# Designing a minibinder against a lichenan-specific IIA component

The target is the lichenan-specific phosphotransferase enzyme IIA component from Bacillota, part of a bacterial sugar uptake system. The binding site is almost entirely helical and mixes nonpolar, polar and charged side chains.

Target sequence: MNESSYDIAFELIANAGDSKSESLMAIEAAREFNFEEANSHLEIATEKLSEAHKIQSSLIQNEARGNKVDVNIILVHAQDHLSGAILMKDQADEFIKLYEIINKLIKGEV

Starting binder, 66 residues: MTIGERARLNLELNRLGRELMAEGVDARTILAAFDLLAVDDEDLEEAIAFARDRLRRVRRRRRRRQ

Backbone model:
Amino acid sequence: MNESSYDIAFELIANAGDSKSESLMAIEAAREFNFEEANSHLEIATEKLSEAHKIQSSLIQNEARGNKVDVNIILVHAQDHLSGAILMKDQADEFIKLYEIINKLIKGEV
Amino acid sequence: MTIGERARLNLELNRLGRELMAEGVDARTILAAFDLLAVDDEDLEEAIAFARDRLRRVRRRRRRRQ
């Protein structure tokens, strides 16, 4: 087992985790009708998810070249973080839309 | 703990982990200490406290070498 396997797992977990956290903060901001702040968090979430995808894509490309990384339980768990981050970002997108409708209803605009 | 408070703590923990890696602490040590799979709020606060203490110690050692 080599050091780069754990470096890769940490970067995956950290970037996916940052994306998930930013998505949750986007939902929190939208609940307060702070839509500019909510969208700012969502942009960061997208950026962090893109970083995690780059890491995963690099692993796939290296394996295709015959330079596979040893799979360990921590690397498997990093995939769970990535899946959770993808789902949370999609949910944050939907919650923002829902709070926008709620805001309009409260203001009497619909 | 609210979801927003937990989210902010997770961001901080990841930031501290990156700082530790930048100071030369290996990722295996960081991952073992952080237990990033734990969902208990108390574990998260303990991991942050541990990371901050470790970072102070590593930086203190570096300063003595300069």

All structures and binding effects here are computed estimates, untested by experiment. Each mutant is made from the best design so far, called the reference, and its changes carry forward only if it is predicted to bind better. Changed positions always belong to the binder.

## Mutant 1

With R to Y at position 8, L to R at 31 and L to S at 36, is the predicted binding tighter or looser? Much looser.

In the reference, binder R8 in helix 1 forms a salt bridge with target E28, while L31 in helix 2 rests against target F10. Loop residue 36 only grazes the target. The mutant yields no reliable bound structure, but removing an ion pair and putting charge beside an aromatic ring are both plausible costs.

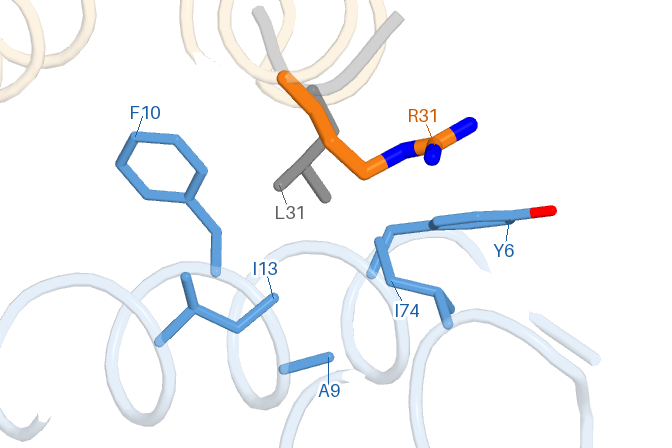
L to R at position 31 near target Y6, F10 and I13, with the old side chain gray, the new one orange and target residues blue. Here and below, any dashes link polar atoms that lie close in one sampled model; the text goes by what most predictions agree on, which may be fewer bonds.

## Mutant 2

Do L to I at position 11, A to G at 27 and L to D at 37 strengthen or weaken the modeled complex? They strengthen it, and this mutant becomes the reference.

In helix 1, binder I11 keeps leucine's contacts with target D18 and S21 and adds E22 and M25. At position 27 in helix 2, packing against target Y6 and D7 gives way to a backbone hydrogen bond with D7. Binder D37, in the loop, hydrogen bonds to target H77 and H81, natural partners for a carboxylate. Any of the three could contribute.

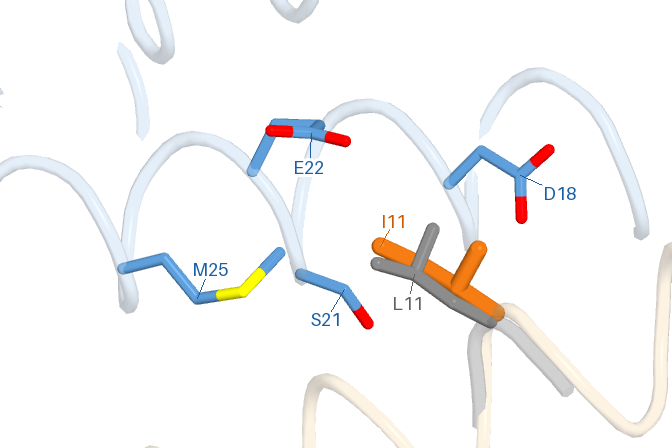
L to I at position 11, with target D18, S21, E22 and M25.

## Mutant 3

How is predicted binding affected by I to L at position 3, I to A at 11 and R to V at 18? Very negatively.

All three lie in helix 1. Binder L3 loses hold of target L24, and the short A11 hardly reaches the surface. Binder V18 still touches target F10 but cannot reproduce arginine's salt bridge to D18 or hydrogen bond to N15. The helix seems to lose its grip at several points.

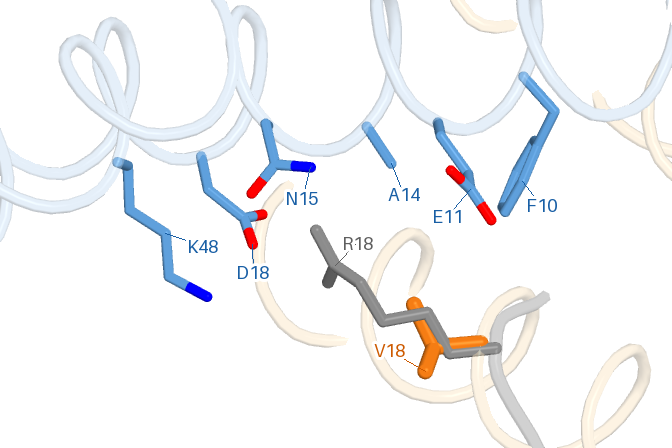
R to V at position 18, with target F10, A14, N15 and D18.

## Mutant 4

Can I to K at position 11, L to F at 36 and R to M at 54 be regarded as beneficial? No, together they make little predicted difference, and the reference stays.

Binder K11 trades packing against target D18 for a salt bridge with E22. The larger F36 reaches target I13 as well as F10, while position 54 in helix 3 stays off the interface. The effects may be small or may cancel.

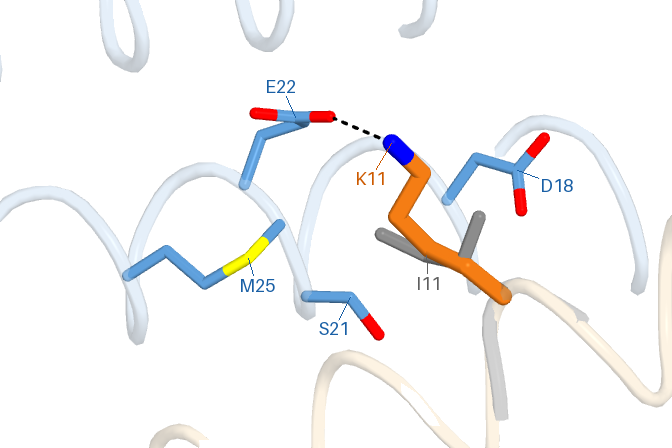
I to K at position 11, with target D18, S21, E22 and M25.

## Mutant 5

True or false: A to Q at position 7, R to W at 28 and D to Y at 37 would boost affinity. False; predicted affinity goes down.

In helix 1, binder Q7 hydrogen bonds to target S21 and extends to L24 and M25. However, W28 in helix 2 keeps only the contact with target Y6, losing arginine's salt bridge to E3, and Y37 lets go of both target histidines. These polar losses may outweigh the added packing.

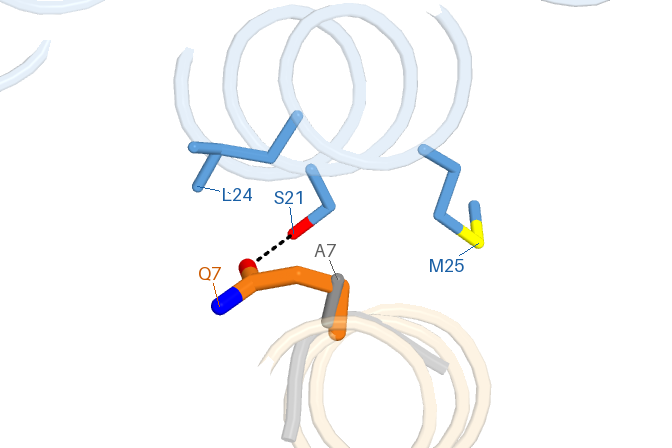
A to Q at position 7, with target S21, L24 and M25.

## Mutant 6

Is the binder improved by T to K at position 2, A to Q at 7 and I to Q at 11? It appears not; predicted binding worsens.

Position 2, before helix 1, remains peripheral, and binder Q7 again spreads over target S21, L24 and M25. Binder Q11 hydrogen bonds to target E22 and the D18 backbone but leaves M25, and the bridge from binder R8 to target E28 disappears. New hydrogen bonds may not repay the cost of taking polar groups out of water.

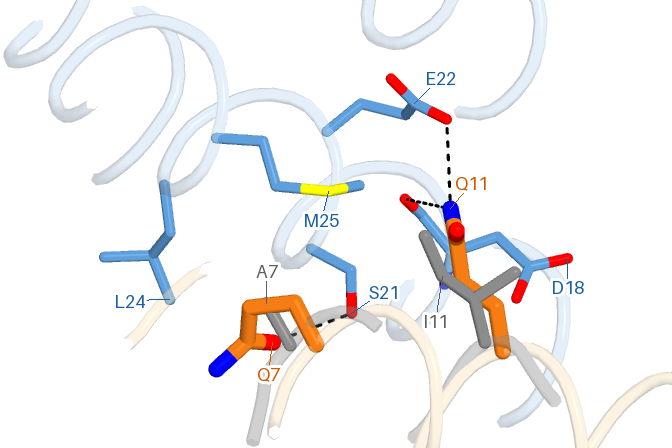
I to Q at position 11 and A to Q at 7, with target D18, S21, E22, L24 and M25.

## Mutant 7

Do N to K at position 10, I to H at 11 and D to S at 37 give a tighter or looser binder? A far looser one, by prediction.

Position 10 in helix 1 only brushes the target either way. Binder H11 gains a hydrogen bond to target E22 but stops packing against S21 and M25. Binder S37 bonds to target H77 but not H81. Poorer nonpolar fit and the missing carboxylate could both matter.

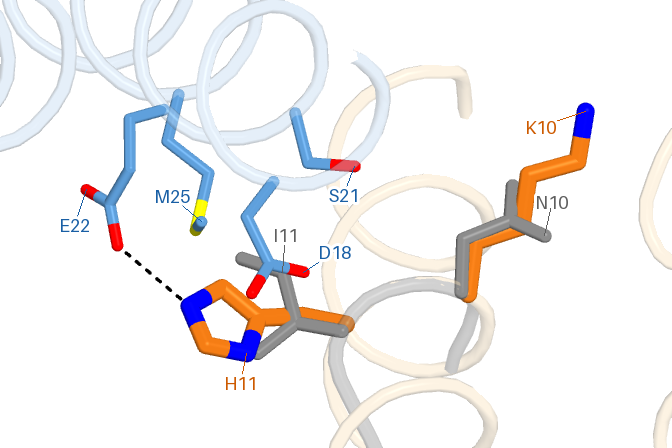
I to H at position 11 and N to K at 10, with target D18, S21, E22 and M25.

## Mutant 8

Is the complex strengthened or weakened by A to L at position 7, R to H at 18 and D to N at 37? The prediction is that it weakens.

Binder L7 reaches target L24 and M25, but binder I3 loses L24, perhaps through crowding. Binder H18, shorter than arginine and mostly neutral, bonds to target E11 instead of N15 and D18. Binder N37 swaps its histidine hydrogen bonds for one to the target I13 backbone.

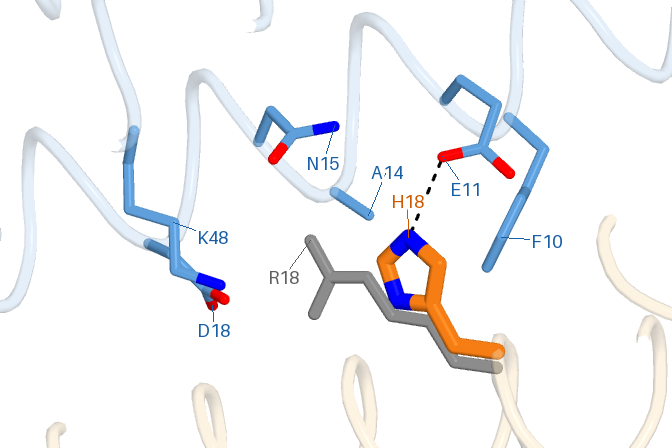
R to H at position 18, with target F10, E11, N15 and D18.

## Mutant 9

What do I to T at position 11, M to L at 21 and I to V at 30 do to predicted binding? They reduce it.

The smaller, more polar T11 only skims the patch that isoleucine covers. Binder L21 in helix 1 and V30 in helix 2 both keep target F10, but L21 loses methionine's contact with target D7. Binder D37 also loses its bond to target H81. Shorter side chains probably fill this interface less well.

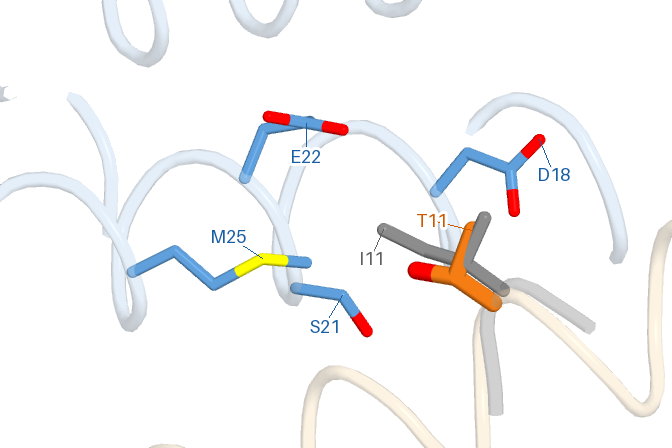
I to T at position 11, with target D18, S21 and M25.

## Mutant 10

Are D to S at position 26, L to F at 36 and I to V at 48 beneficial? Yes, predicted binding improves, and this is the new reference.

Binder S26, in the loop before helix 2, removes a negative charge near target E3. Binder F36 adds target I13 to its F10 contact, and the backbone of binder G4 bonds to target E28. Position 48 in helix 3 is off the interface. Less repulsion and fuller packing are both plausible, though F36 also appears in the neutral mutant 4.

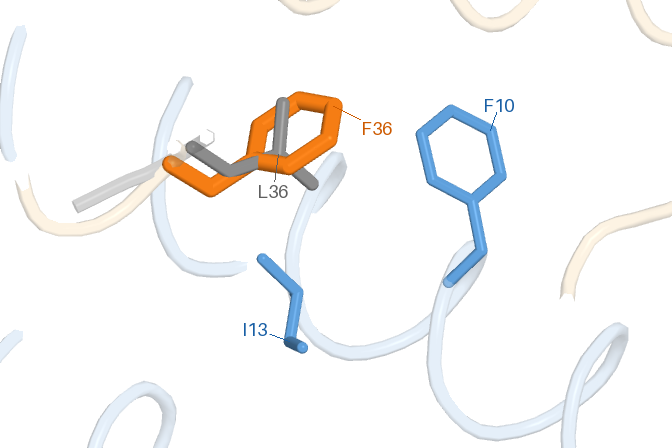
L to F at position 36, with target F10 and I13.

## Mutant 11

True or false: T to E at position 2, A to Y at 7, R to Q at 18 and I to L at 30 would raise affinity. False; predicted affinity falls sharply.

Binder Q18 bonds to target E11 but gives up the links to N15 and D18. The bulky Y7 reaches target L24 and loses the backbone bond to S21, while binder I3 and R8 lose their respective holds on target L24 and E28, suggesting crowding. Binder E2 makes no lasting contact, and L30 keeps target F10.

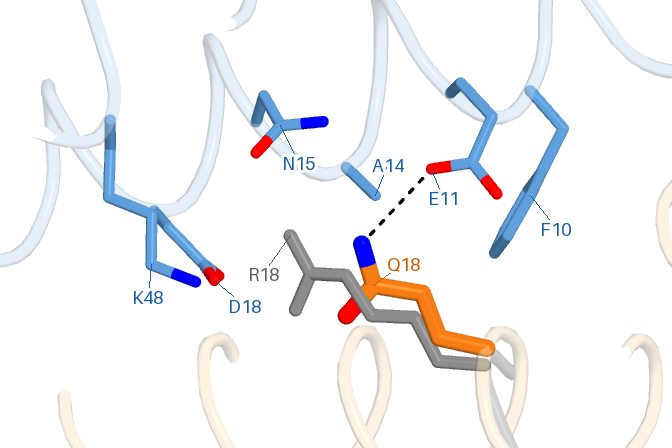
R to Q at position 18, with target F10, E11, N15 and D18.

## Mutant 12

Do A to K at position 7, R to M at 28, I to L at 30 and F to M at 36 improve the binder? Apparently not; modeled binding is much worse.

Binder L30 and M36 preserve their positions' contacts, but the uncharged M28 cannot pair with target E3. With K7, the bond to target S21 goes, as do binder I3's packing and R8's salt bridge. This resembles the pattern with Y7, again hinting that room here is limited.

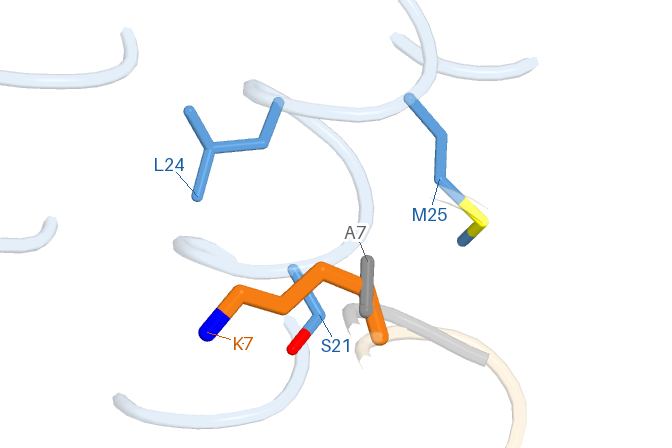
A to K at position 7, with target S21, L24 and M25.

## Mutant 13

With I to M at position 11, R to H at 18, R to K at 28 and L to K at 31, is binding expected to be tighter or looser? Far looser.

No dependable complex emerges, so the new contacts are unknown. The changes disturb packing at 11, both arginines that pair with target D18 and E3, and the leucine against target Y6 and F10. As in mutant 1, a charge at 31 may suit that aromatic surface poorly.

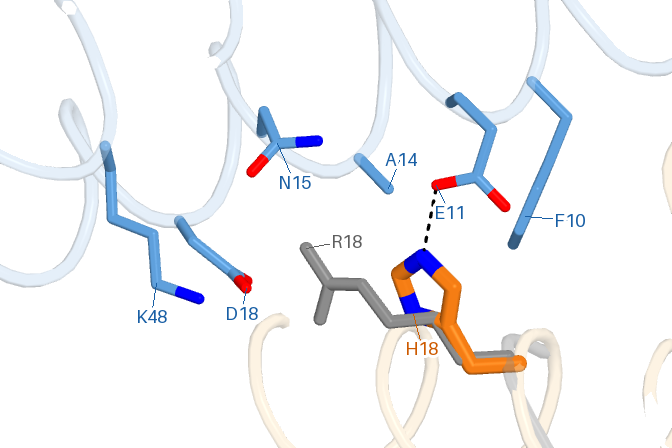
R to H at position 18, with target F10, N15 and D18.

## Mutant 14

Do I to K at position 11, G to S at 17 and R to P at 56 strengthen or weaken the predicted complex? They weaken it.

Binder K11 again bridges to target E22, and S17 in helix 1 gains contact with target F10, though binder G4 loses its bond to target E28. The contacts do not clearly explain the decline. P56 lies away from the target, but proline could destabilize helix 3.

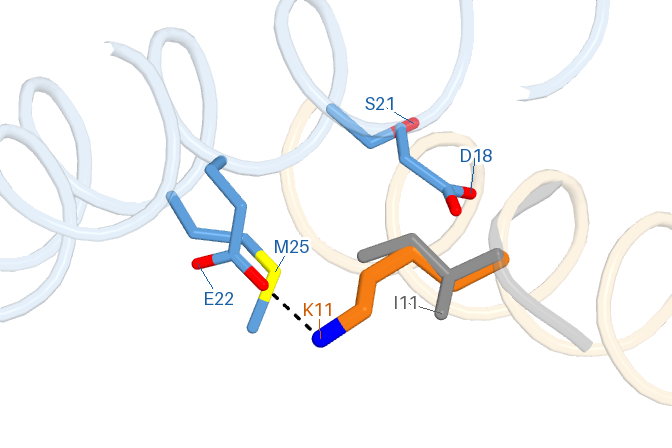
I to K at position 11, with target D18, S21, E22 and M25.

## Mutant 15

How does predicted binding respond to I to L at position 11, L to M at 20, D to A at 43 and R to A at 64? Positively, and the mutant becomes the reference.

Binder L11 exchanges target E22 for M25, a good nonpolar partner. Binder A7 gains target L24, while binder N14 loses its bond to the target A14 backbone. Position 20 in helix 1 and positions 43 and 64 in helix 3 make no stable target contact, but may affect the fold, so leucine cannot take sole credit.

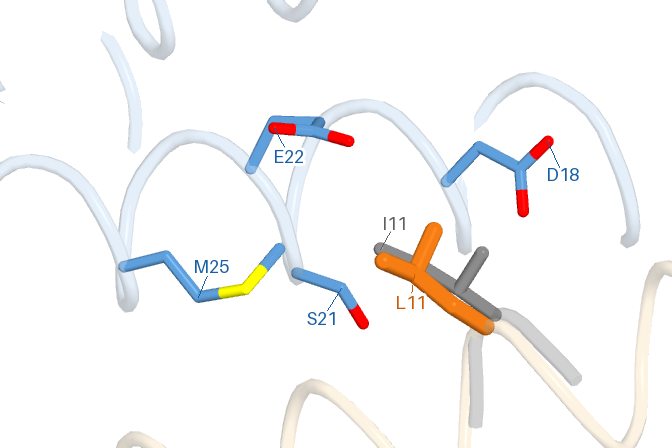
I to L at position 11, with target D18, S21, E22 and M25.

## Mutant 16

Can G to Y at position 4, M to Y at 21 and G to K at 27 be considered beneficial? No, they are predicted to be strongly detrimental.

Binder Y4 in helix 1 packs against target L24, I27 and E28, and K27 forms a salt bridge with target E11, but both glycines' backbone hydrogen bonds vanish. Binder Y21 loses target D7 and F10. The added bulk may prevent the helices from seating closely.

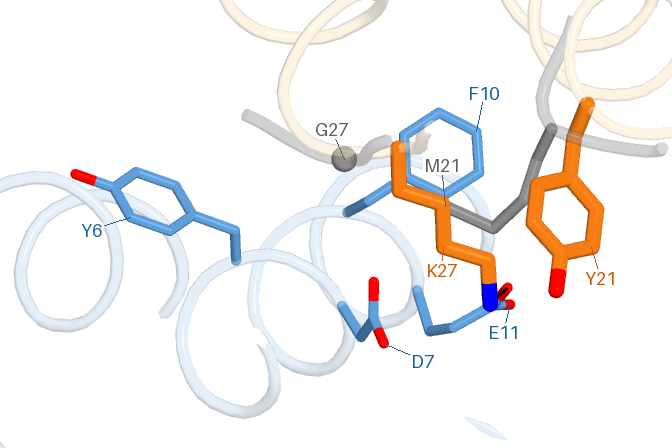
G to K at position 27 and M to Y at 21, with target Y6, D7, F10 and E11.

## What this target wants from a binder

The best design is mutant 15, which carries forward the changes from mutants 2 and 10. It has a confidently modeled interface and is predicted to bind far better than the start.

Final binder: MTIGERARLNLELNRLGREMMAEGVSGRTILAAFDFDAVDDEALEEAVAFARDRLRRVRRRRRARQ

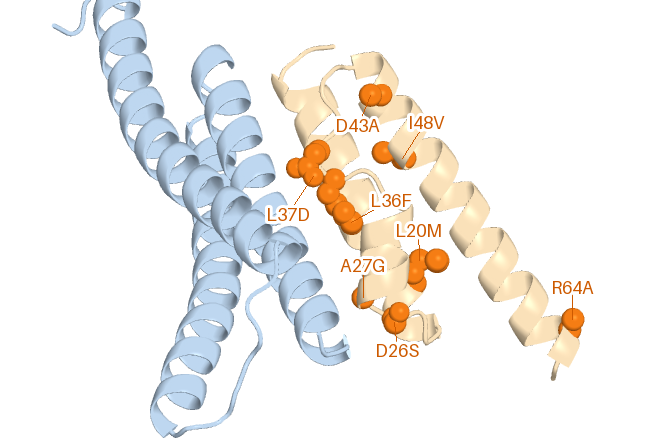
The whole final complex, with the target pale blue, the binder pale orange and side chains that differ from the start as orange spheres.

Because the changes come in groups, the preference at each position is an inference. The predictions favor nonpolar binder residues M21, I30, L31 and F36 around target F10, with I3 against target L24 and leucine or isoleucine at 11 over target D18 and S21. They favor small residues at binder positions 4, 7 and 27, where the backbone bonds to target E28, S21 and D7.

The favored charges complement the target: binder R8, R18 and R28 pair with target E28, D18 and E3, and binder D37 bonds to target H77 and H81. Binder N14 adds a hydrogen bond to target D18.

The predictions argue against bulk at 4, 7 and 27, small or polar residues at 11, positive charge at 31, replacing R18 or D37, and possibly an acid at 26. Extra contacts tend not to help when existing ones are lost.